Scientist: Which surface does this 65-residue minibinder cover? Its target is a DUF3055 domain-containing protein from Halobacillus.

Target sequence: MTLRPLLEDVTQNTSTRFVSFTAGSHRFELALMKADYFQNQTMVINLPKNRQALLDHENINKIGHLEHMFQLSAMEAEELRNYLPDLL

Starting binder: DVFEFSFNFNAPYSLFEIAAAVAVVRASGNERYKREQIERLKKLKREYPEYAERFEKFIKELESS

Co-folded model of the target and the binder:
Amino acid sequence: MTLRPLLEDVTQNTSTRFVSFTAGSHRFELALMKADYFQNQTMVINLPKNRQALLDHENINKIGHLEHMFQLSAMEAEELRNYLPDLL
Amino acid sequence: DVFEFSFNFNAPYSLFEIAAAVAVVRASGNERYKREQIERLKKLKREYPEYAERFEKFIKELESS
């Protein structure tokens, strides 16, 4: 089954956290949203870059994924990767 | 710091990620992020005219918040 079985609007209830922190020399400002549509994944929004991705405990470790989705250097992505498991 | 809230939004599945980002930026109250999101939506409106009405709705929601 695909994740898009409907062509019409659907309503979603969400729970969203705003989290900011400094890791190493980098400042992170994130929003983390959960909703039934996202199932076991979390919509993470990198607010300063206006980029988002659906993340889970597995795909945060996929090589290059955080760097690409959030426009982060390898160093920034590694620091974010260290914090994400506690946030998801 | 952590701030948490619940809300709903209505959108087709193809726009859920964008709708989620708009809703979060609106709820944040951050005027810089609102302006940047509005500019993104204006570009999307030009790029995807089939969704232009929905992007315009999102722009108005941000401008009124």
């Amino acid at each position: 089954m695909t994740l898009r079985p409907l062509l019409e609007d659907v309503t979603q209830n969400t729970s969203t956290r705003f989290v900011s922190f400094t890791a190493g020399s980098h400042r992170f400002e994130l929003a983390l949203m959960k909703a039934d549509y996202f199932q076991n994944q979390t919509m993470v929004i990198n607010l300063p870059k206006n980029r988002q991705a659906l993340l889970d405990h597995e795909n945060i470790n996929k090589i290059g994924h955080l760097e690409h989705m959030f426009q982060l250097s390898a160093m920034e992505a590694e620091e974010l990767r260290n914090y994400l498991p506690d946030l998801l | 710091d952590v701030f948490e809230f619940s809300f709903n939004f209505n959108a087709p599945y193809s726009l859920f990620e964008i709708a989620a980002a708009v809703a979060v930026v609106r709820a944040s109250g951050n005027e810089r992020y609102k302006r940047e999101q509005i500019e993104r939506l204006k570009k999307l409106k030009r790029e995807y005219p089939e969704y232009a009405e929905r992007f315009e709705k999102f722009i108005k929601e941000l401008e009124s918040s």

Colleague: It covers an exposed strand edge and the largely hydrophobic face beside it. The binder's first strand pairs with target residues Q12 to S20, and two helices lie over target F18, M33, Y37, M43, I45 and the stretch from L47 to Q52. All structures and outcomes here are computed, with each mutation's effect inferred from how a predicted interface is rated.

Scientist: Should N10Y in the binder be considered a gain-of-binding mutation?

Colleague: No, it is predicted to lose binding. Binder N10, in the loop after the strand, rests on target D9 and hydrogen-bonds to T11. Tyrosine may be too bulky there, but the candidate has no reliable pose to confirm that.

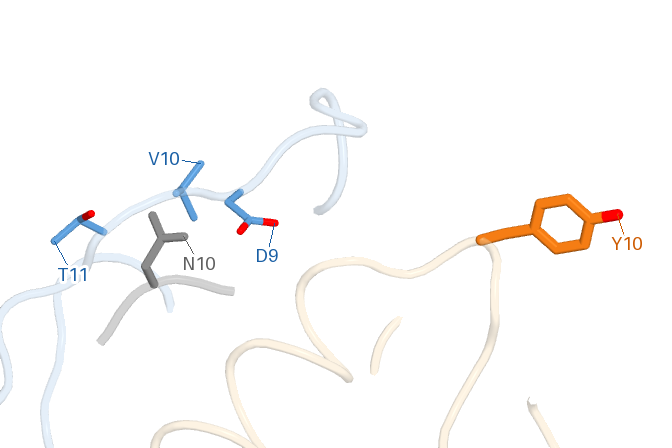
N10Y laid onto the parent's pose near target D9, V10 and T11, with the old side chain gray, the new one orange and target residues blue. Each close-up shows one of several predicted models, with close polar atoms joined by dashes; the description keeps to bonds found in a majority of the models.

Scientist: Should I expect N10I with Y33R to boost binding?

Colleague: No, expect a decline in predicted binding, with no dependable pose. Isoleucine cannot make N10's side-chain hydrogen bond. Binder Y33, on the second helix, bonds to target E29 and lies against L47 and P48. Arginine might suit the glutamate but lacks the flat ring. Either mutation could be responsible.

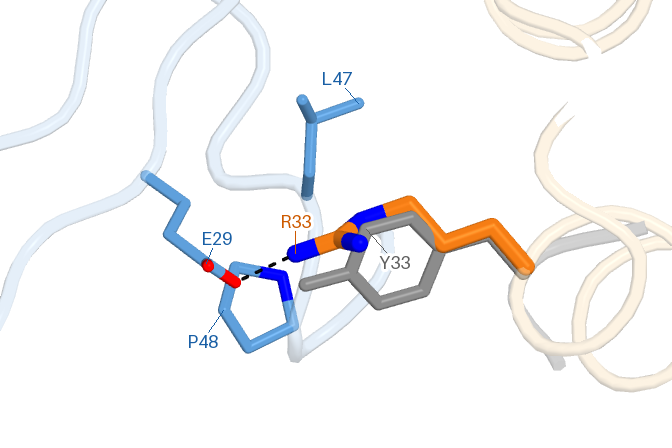
Y33R with target E29, L47 and P48.

Scientist: Describe the change in predicted affinity from F3L, S6L and N8Y.

Colleague: Predicted affinity falls. All three sit on the binder's strand, where F3 leans on target F18, S6 grazes T14 and S15, and N8 rests against T11 and N13. Losing an aromatic pair or crowding polar neighbours might matter, though the new placement is too uncertain to tell.

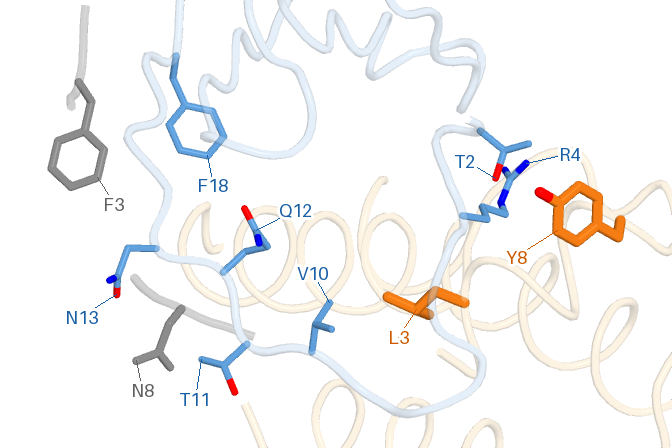
N8Y and F3L laid onto the parent's pose, with target residues including T11, N13 and F18.

Scientist: Say what A21S with Q37G does to the interaction.

Colleague: It tightens the modelled interaction, so this becomes the parent sequence. On the first helix, binder A21 only skims target I45 and Q52, whereas serine settles against Q52, a fitting polar partner. Glycine at binder 37 gives up a hydrogen bond to target N50. The pose shifts, bringing binder E36 against target K49 while D1 and F3 lose their backbone pairing. Neither mutation can be credited alone.

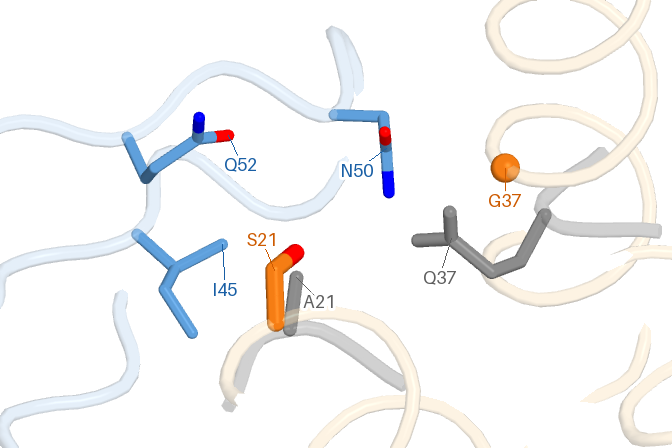
A21S and Q37G with target I45, N50 and Q52.

Scientist: Is E17I a gain-of-binding mutation?

Colleague: Yes, it gains predicted binding and is carried forward. Binder E17, on the first helix, lies against target M43 and L54, an oily setting for a charge. Isoleucine keeps both and adds target F38 and Q52, so the gain probably comes from a better hydrophobic fit. The pose also adjusts, restoring the backbone bonds of binder D1 and F3.

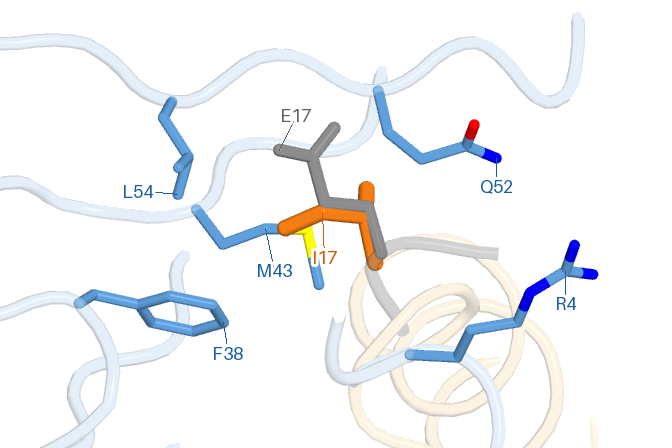
E17I with target F38, M43, Q52 and L54.

Scientist: Would you expect a boost from V2I, A11E and E36Y?

Colleague: No, expect a steep decline in modelled binding. Binder position 2 loses its contact with target V19, and loop position 11 its backbone bond to V10. Binder Y36 touches target P48, where the glutamate meets the oppositely charged K49. The start of the strand also comes unpaired, and the causes cannot be separated.

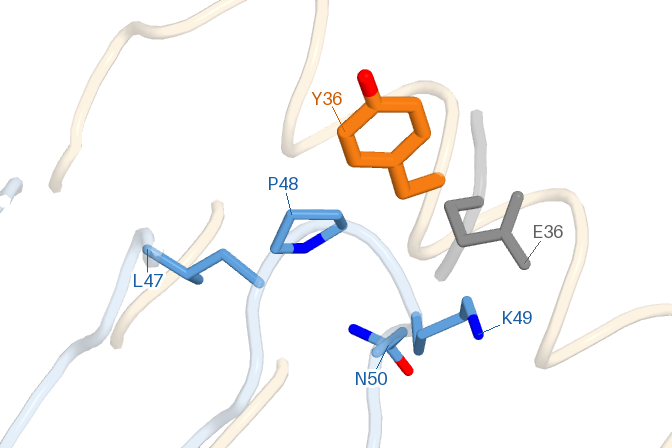
E36Y with target L47, P48, K49 and N50.

Scientist: How does predicted affinity change with E4L, V24L and Y33M?

Colleague: Predicted affinity falls sharply, and no convincing pose emerges. Leucine cannot reproduce binder E4's hydrogen bond to target S15, nor methionine Y33's to E29. Binder V24 nestles among target T16, F18 and I45, where a longer side chain may not fit.

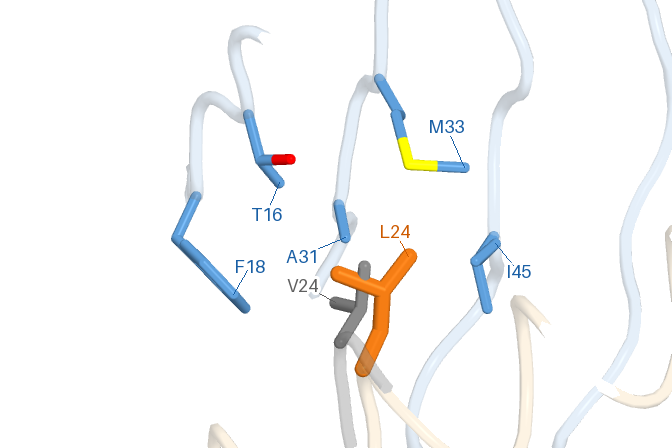
V24L with target T16, F18, A31, M33 and I45.

Scientist: What do S21Q and S28L do to the interaction?

Colleague: They greatly loosen it in the prediction. In the parent sequence, binder S21 now hydrogen-bonds to target Q52, and S28 sits against target F18. Both replacements are larger and could push the first helix away, but that is an inference without a trustworthy pose.

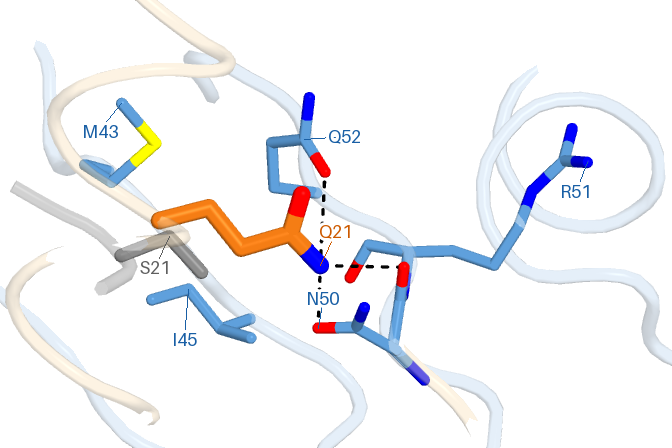
S21Q with target M43, I45, N50 and Q52.

Scientist: Should F7L, I17F and R40L together count as a gain of binding?

Colleague: No, the candidate loses much of its predicted binding and has no settled pose. Binder F7 loses the ring that meets target M33, and a rigid ring replaces I17 beside target F38. Leucine at binder 40 cannot supply arginine's hydrogen bonds to target Q52 and the N50 backbone.

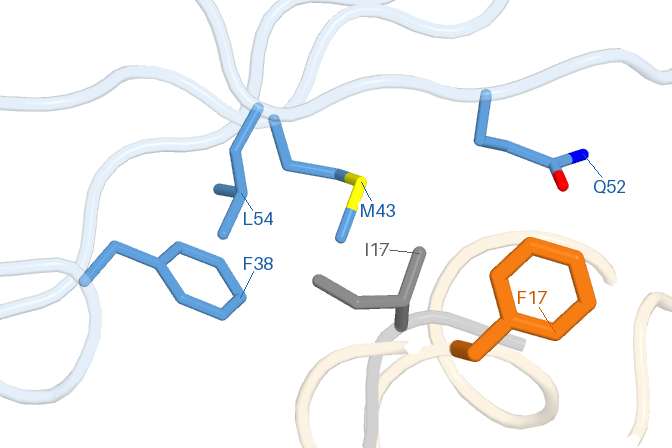
I17F with target F38, M43, Q52 and L54.

Scientist: Should I expect F3Y to boost binding?

Colleague: No, expect predicted binding to decline. Binder F3 pairs with the backbone of target F18 and lies against its ring. Tyrosine only brushes V10 and T11, far along the target strand, and binder D1, V2 and E4 lose contacts too. The added hydroxyl may be unwelcome in that hydrophobic spot.

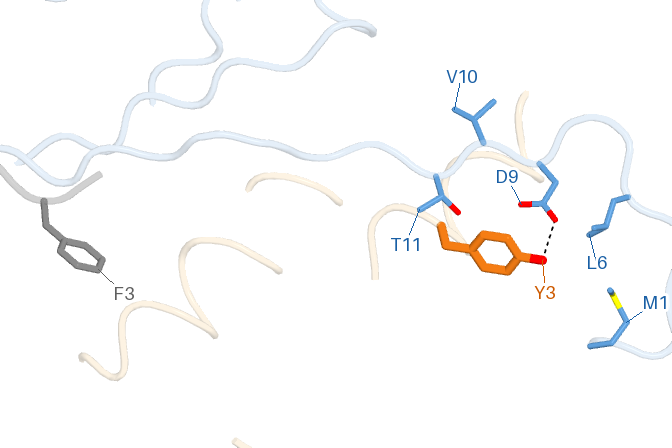
F3Y with the old binder laid onto the new pose, near target L6, D9, V10 and T11.

Scientist: Describe the change in predicted affinity from F7S, N10P and K43A.

Colleague: Predicted affinity holds about steady, and the parent sequence stays. Binder position 7 loses target T14 and M33, position 10 loses its bonds to V10 and T11, and position 43 makes no lasting contact either way. The start of the strand also detaches. The contacts do not explain why this costs so little.

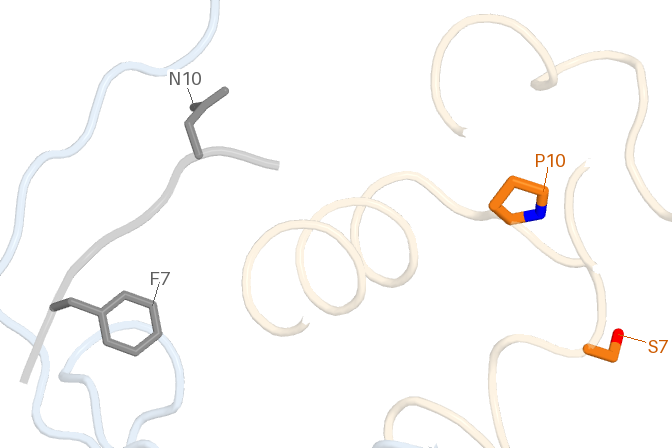
F7S and N10P with the old binder laid onto the new pose, and no target residue close enough to draw.

Scientist: Say what D1N with V24I does to the interaction.

Colleague: It loosens the modelled interaction severely. Binder I24 keeps valine's partners, target T16, F18 and I45, and adds M33. However, position 1 loses its backbone bond to target S20, and the next three binder residues lose contacts as well. The extra methyl may displace the strand, or D1N may be responsible.

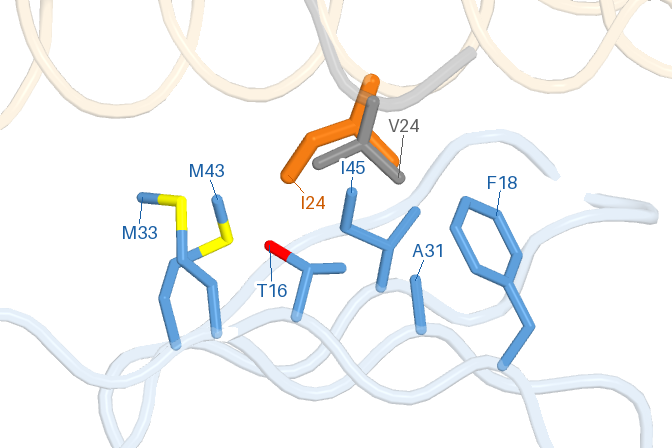
V24I with target T16, F18, M33 and I45.

Scientist: Is the candidate with E4Y, F7W and I17Y a gain-of-binding variant?

Colleague: No, it suffers a large predicted loss. Bigger aromatic groups replace binder E4 beside target S15 and R17, F7 beside M33, and I17 beside F38 and M43. Overcrowding is plausible, but no credible pose shows where.

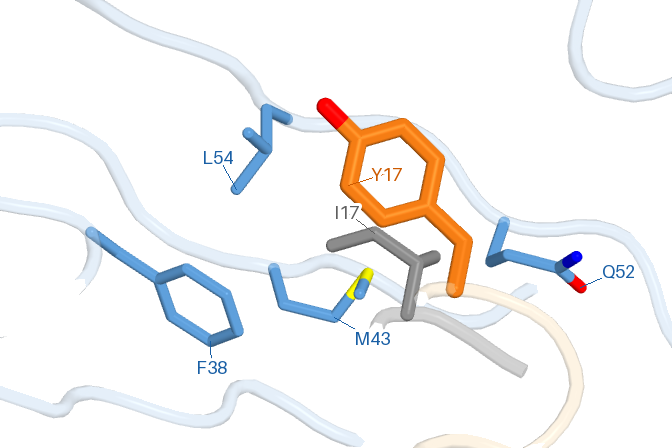
I17Y with target F38, M43, Q52 and L54.

Scientist: Is a boost likely from F5M, V25L and R40M?

Colleague: No, expect a major decline in computed binding, with the placement unresolved. Binder F5 covers target T16 and F18, while V25 scarcely reaches L47 and N50. Methionine at binder 40 removes the hydrogen bonding to target N50 and Q52, a possible cause among the three.

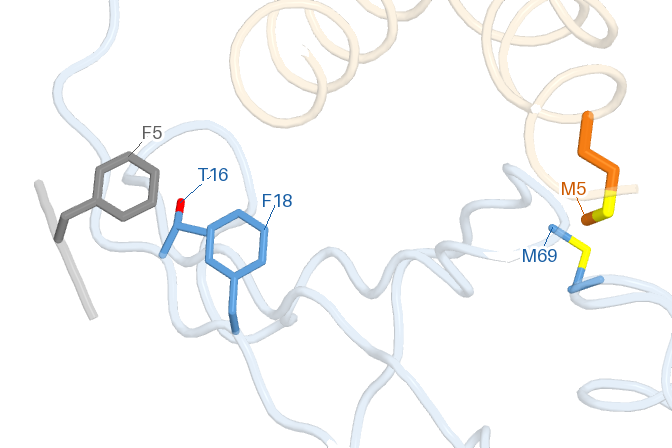
F5M laid onto the parent's pose, near target T16, F18 and M69.

Scientist: What happens to predicted affinity with F5S, E36A and R54K?

Colleague: Predicted affinity rises, giving a new parent sequence. The binder's strand slides along the target by two residues. Position 5 leaves target T16 and F18 to pair with T14, where serine's small polar side chain adds hydrogen bonding. Binder F3 now pairs with target T16 yet still touches F18, and binder Y13 gains target L54. Binder A36 gives up target K49, and position 54 has no stable contact before or after. The new register may explain the gain, though F5S is never tested alone.

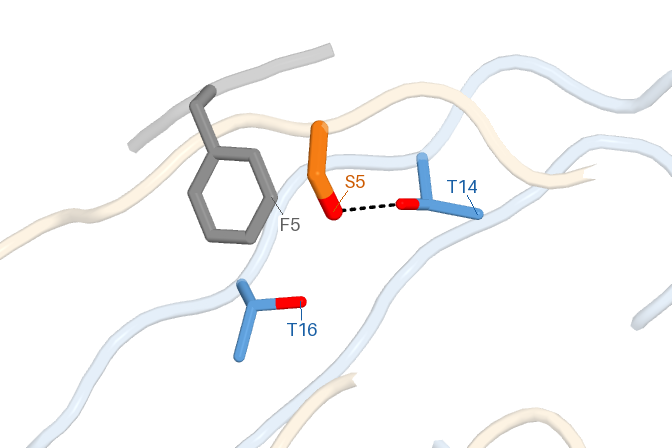
F5S with the old binder laid onto the new pose, near target T14 and T16.

Scientist: What do I17L, Y33V and R40V do to the interaction?

Colleague: They loosen it drastically in the model, leaving no reliable pose. Leucine keeps binder 17 hydrophobic but changes its branching against target F38 and M43. The valines are too short and nonpolar to replace binder Y33's bond to target E29 or R40's to N50 and Q52.

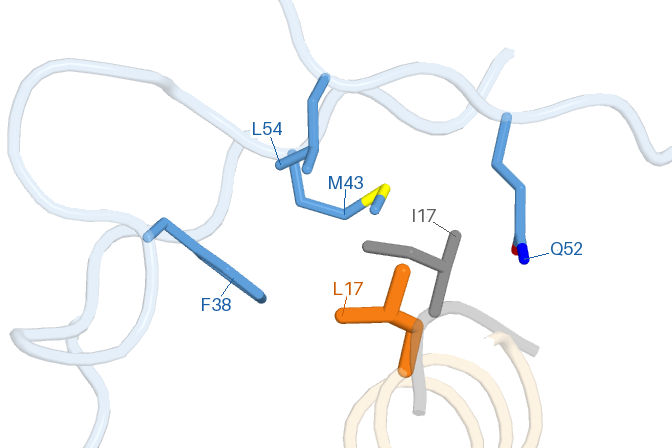
I17L with target F38, M43, Q52 and L54.

Scientist: Should Y13H with A36E be considered a gain of binding?

Colleague: No, predicted binding drops heavily. Binder Y13, on the first helix, spans target Y37 and L54. Histidine keeps Y37 and hydrogen-bonds to it but loses L54, while binder E36 regains target K49. Reduced hydrophobic coverage may outweigh these additions, though the contacts hardly explain so large a drop.

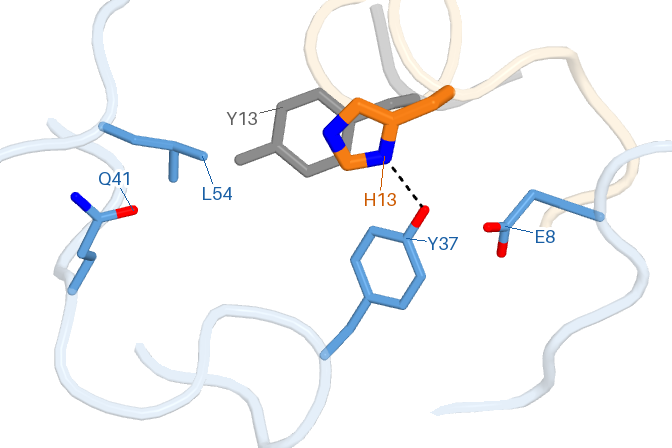
Y13H with target E8, Y37, Q41 and L54.

Scientist: Should I expect E4D with I18L to boost binding?

Colleague: No, expect essentially no change in predicted binding. The pose shifts, and binder position 4 exchanges its contact with target S15 for a hydrogen bond to H68. Binder 18 loses only a glancing touch on target Q52. The parent sequence is kept.

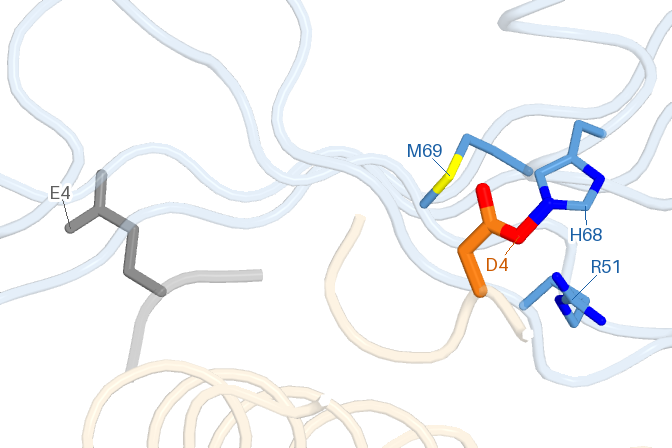
E4D with the old binder laid onto the new pose, near target R51, H68 and M69.

Scientist: Describe the change in predicted affinity from E4A.

Colleague: Predicted affinity holds about steady, so the parent sequence remains. The pose moves and alanine loses the contact with target S15, suggesting that the binder's glutamate contributes little in this background.

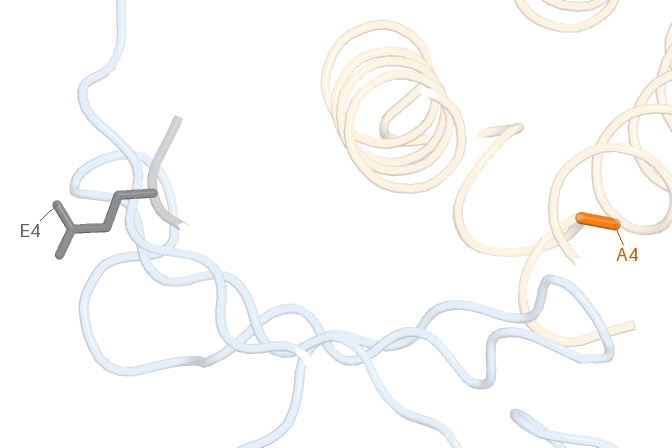
E4A with the old binder laid onto the new pose, and no target residue near enough to draw.

Scientist: Which design comes out best overall?

Colleague: The one carrying F5S, E17I, A21S, E36A, Q37G and R54K. Its predicted binding is far better than the starting binder's, and its interface is modelled with confidence.

Final binder: DVFESSFNFNAPYSLFIIAASVAVVRASGNERYKRAGIERLKKLKREYPEYAEKFEKFIKELESS

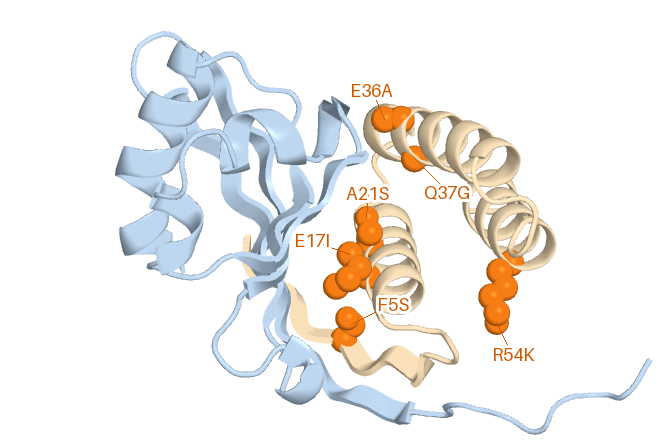
The final complex, with the target pale blue, the binder pale orange and the side chains that differ from the start as orange spheres.

Scientist: So what does this target want from a binder?

Colleague: The predictions favor a paired strand backed by closely fitting helices. Binder D1, F3, S5, F7 and F9 make backbone bonds with target F18, T16, T14, Q12 and V10, respectively. Phenylalanines at binder 3 and 7 cover target F18 and M33, a small hydroxyl at 5 suits T14, and position 4 tolerates alanine.

On the helices, the clearest lesson is isoleucine in place of a charge at binder 17, against target F38, M43 and L54. Aromatic Y13 and F16 cover target Y37, and compact A20, V24 and S28 fit over M33, I45 and F18. At the polar rim, binder S21 bonds to target Q52, R32 and Y33 engage E29, and R40 bonds to N50 and Q52.

The predictions argue against tyrosine at binder 3 or 10. Larger side chains at 17, 21, 24 and 28, and replacements of Y13, Y33 or R40, also accompany predicted losses, but always alongside other mutations, so those cautions are less certain.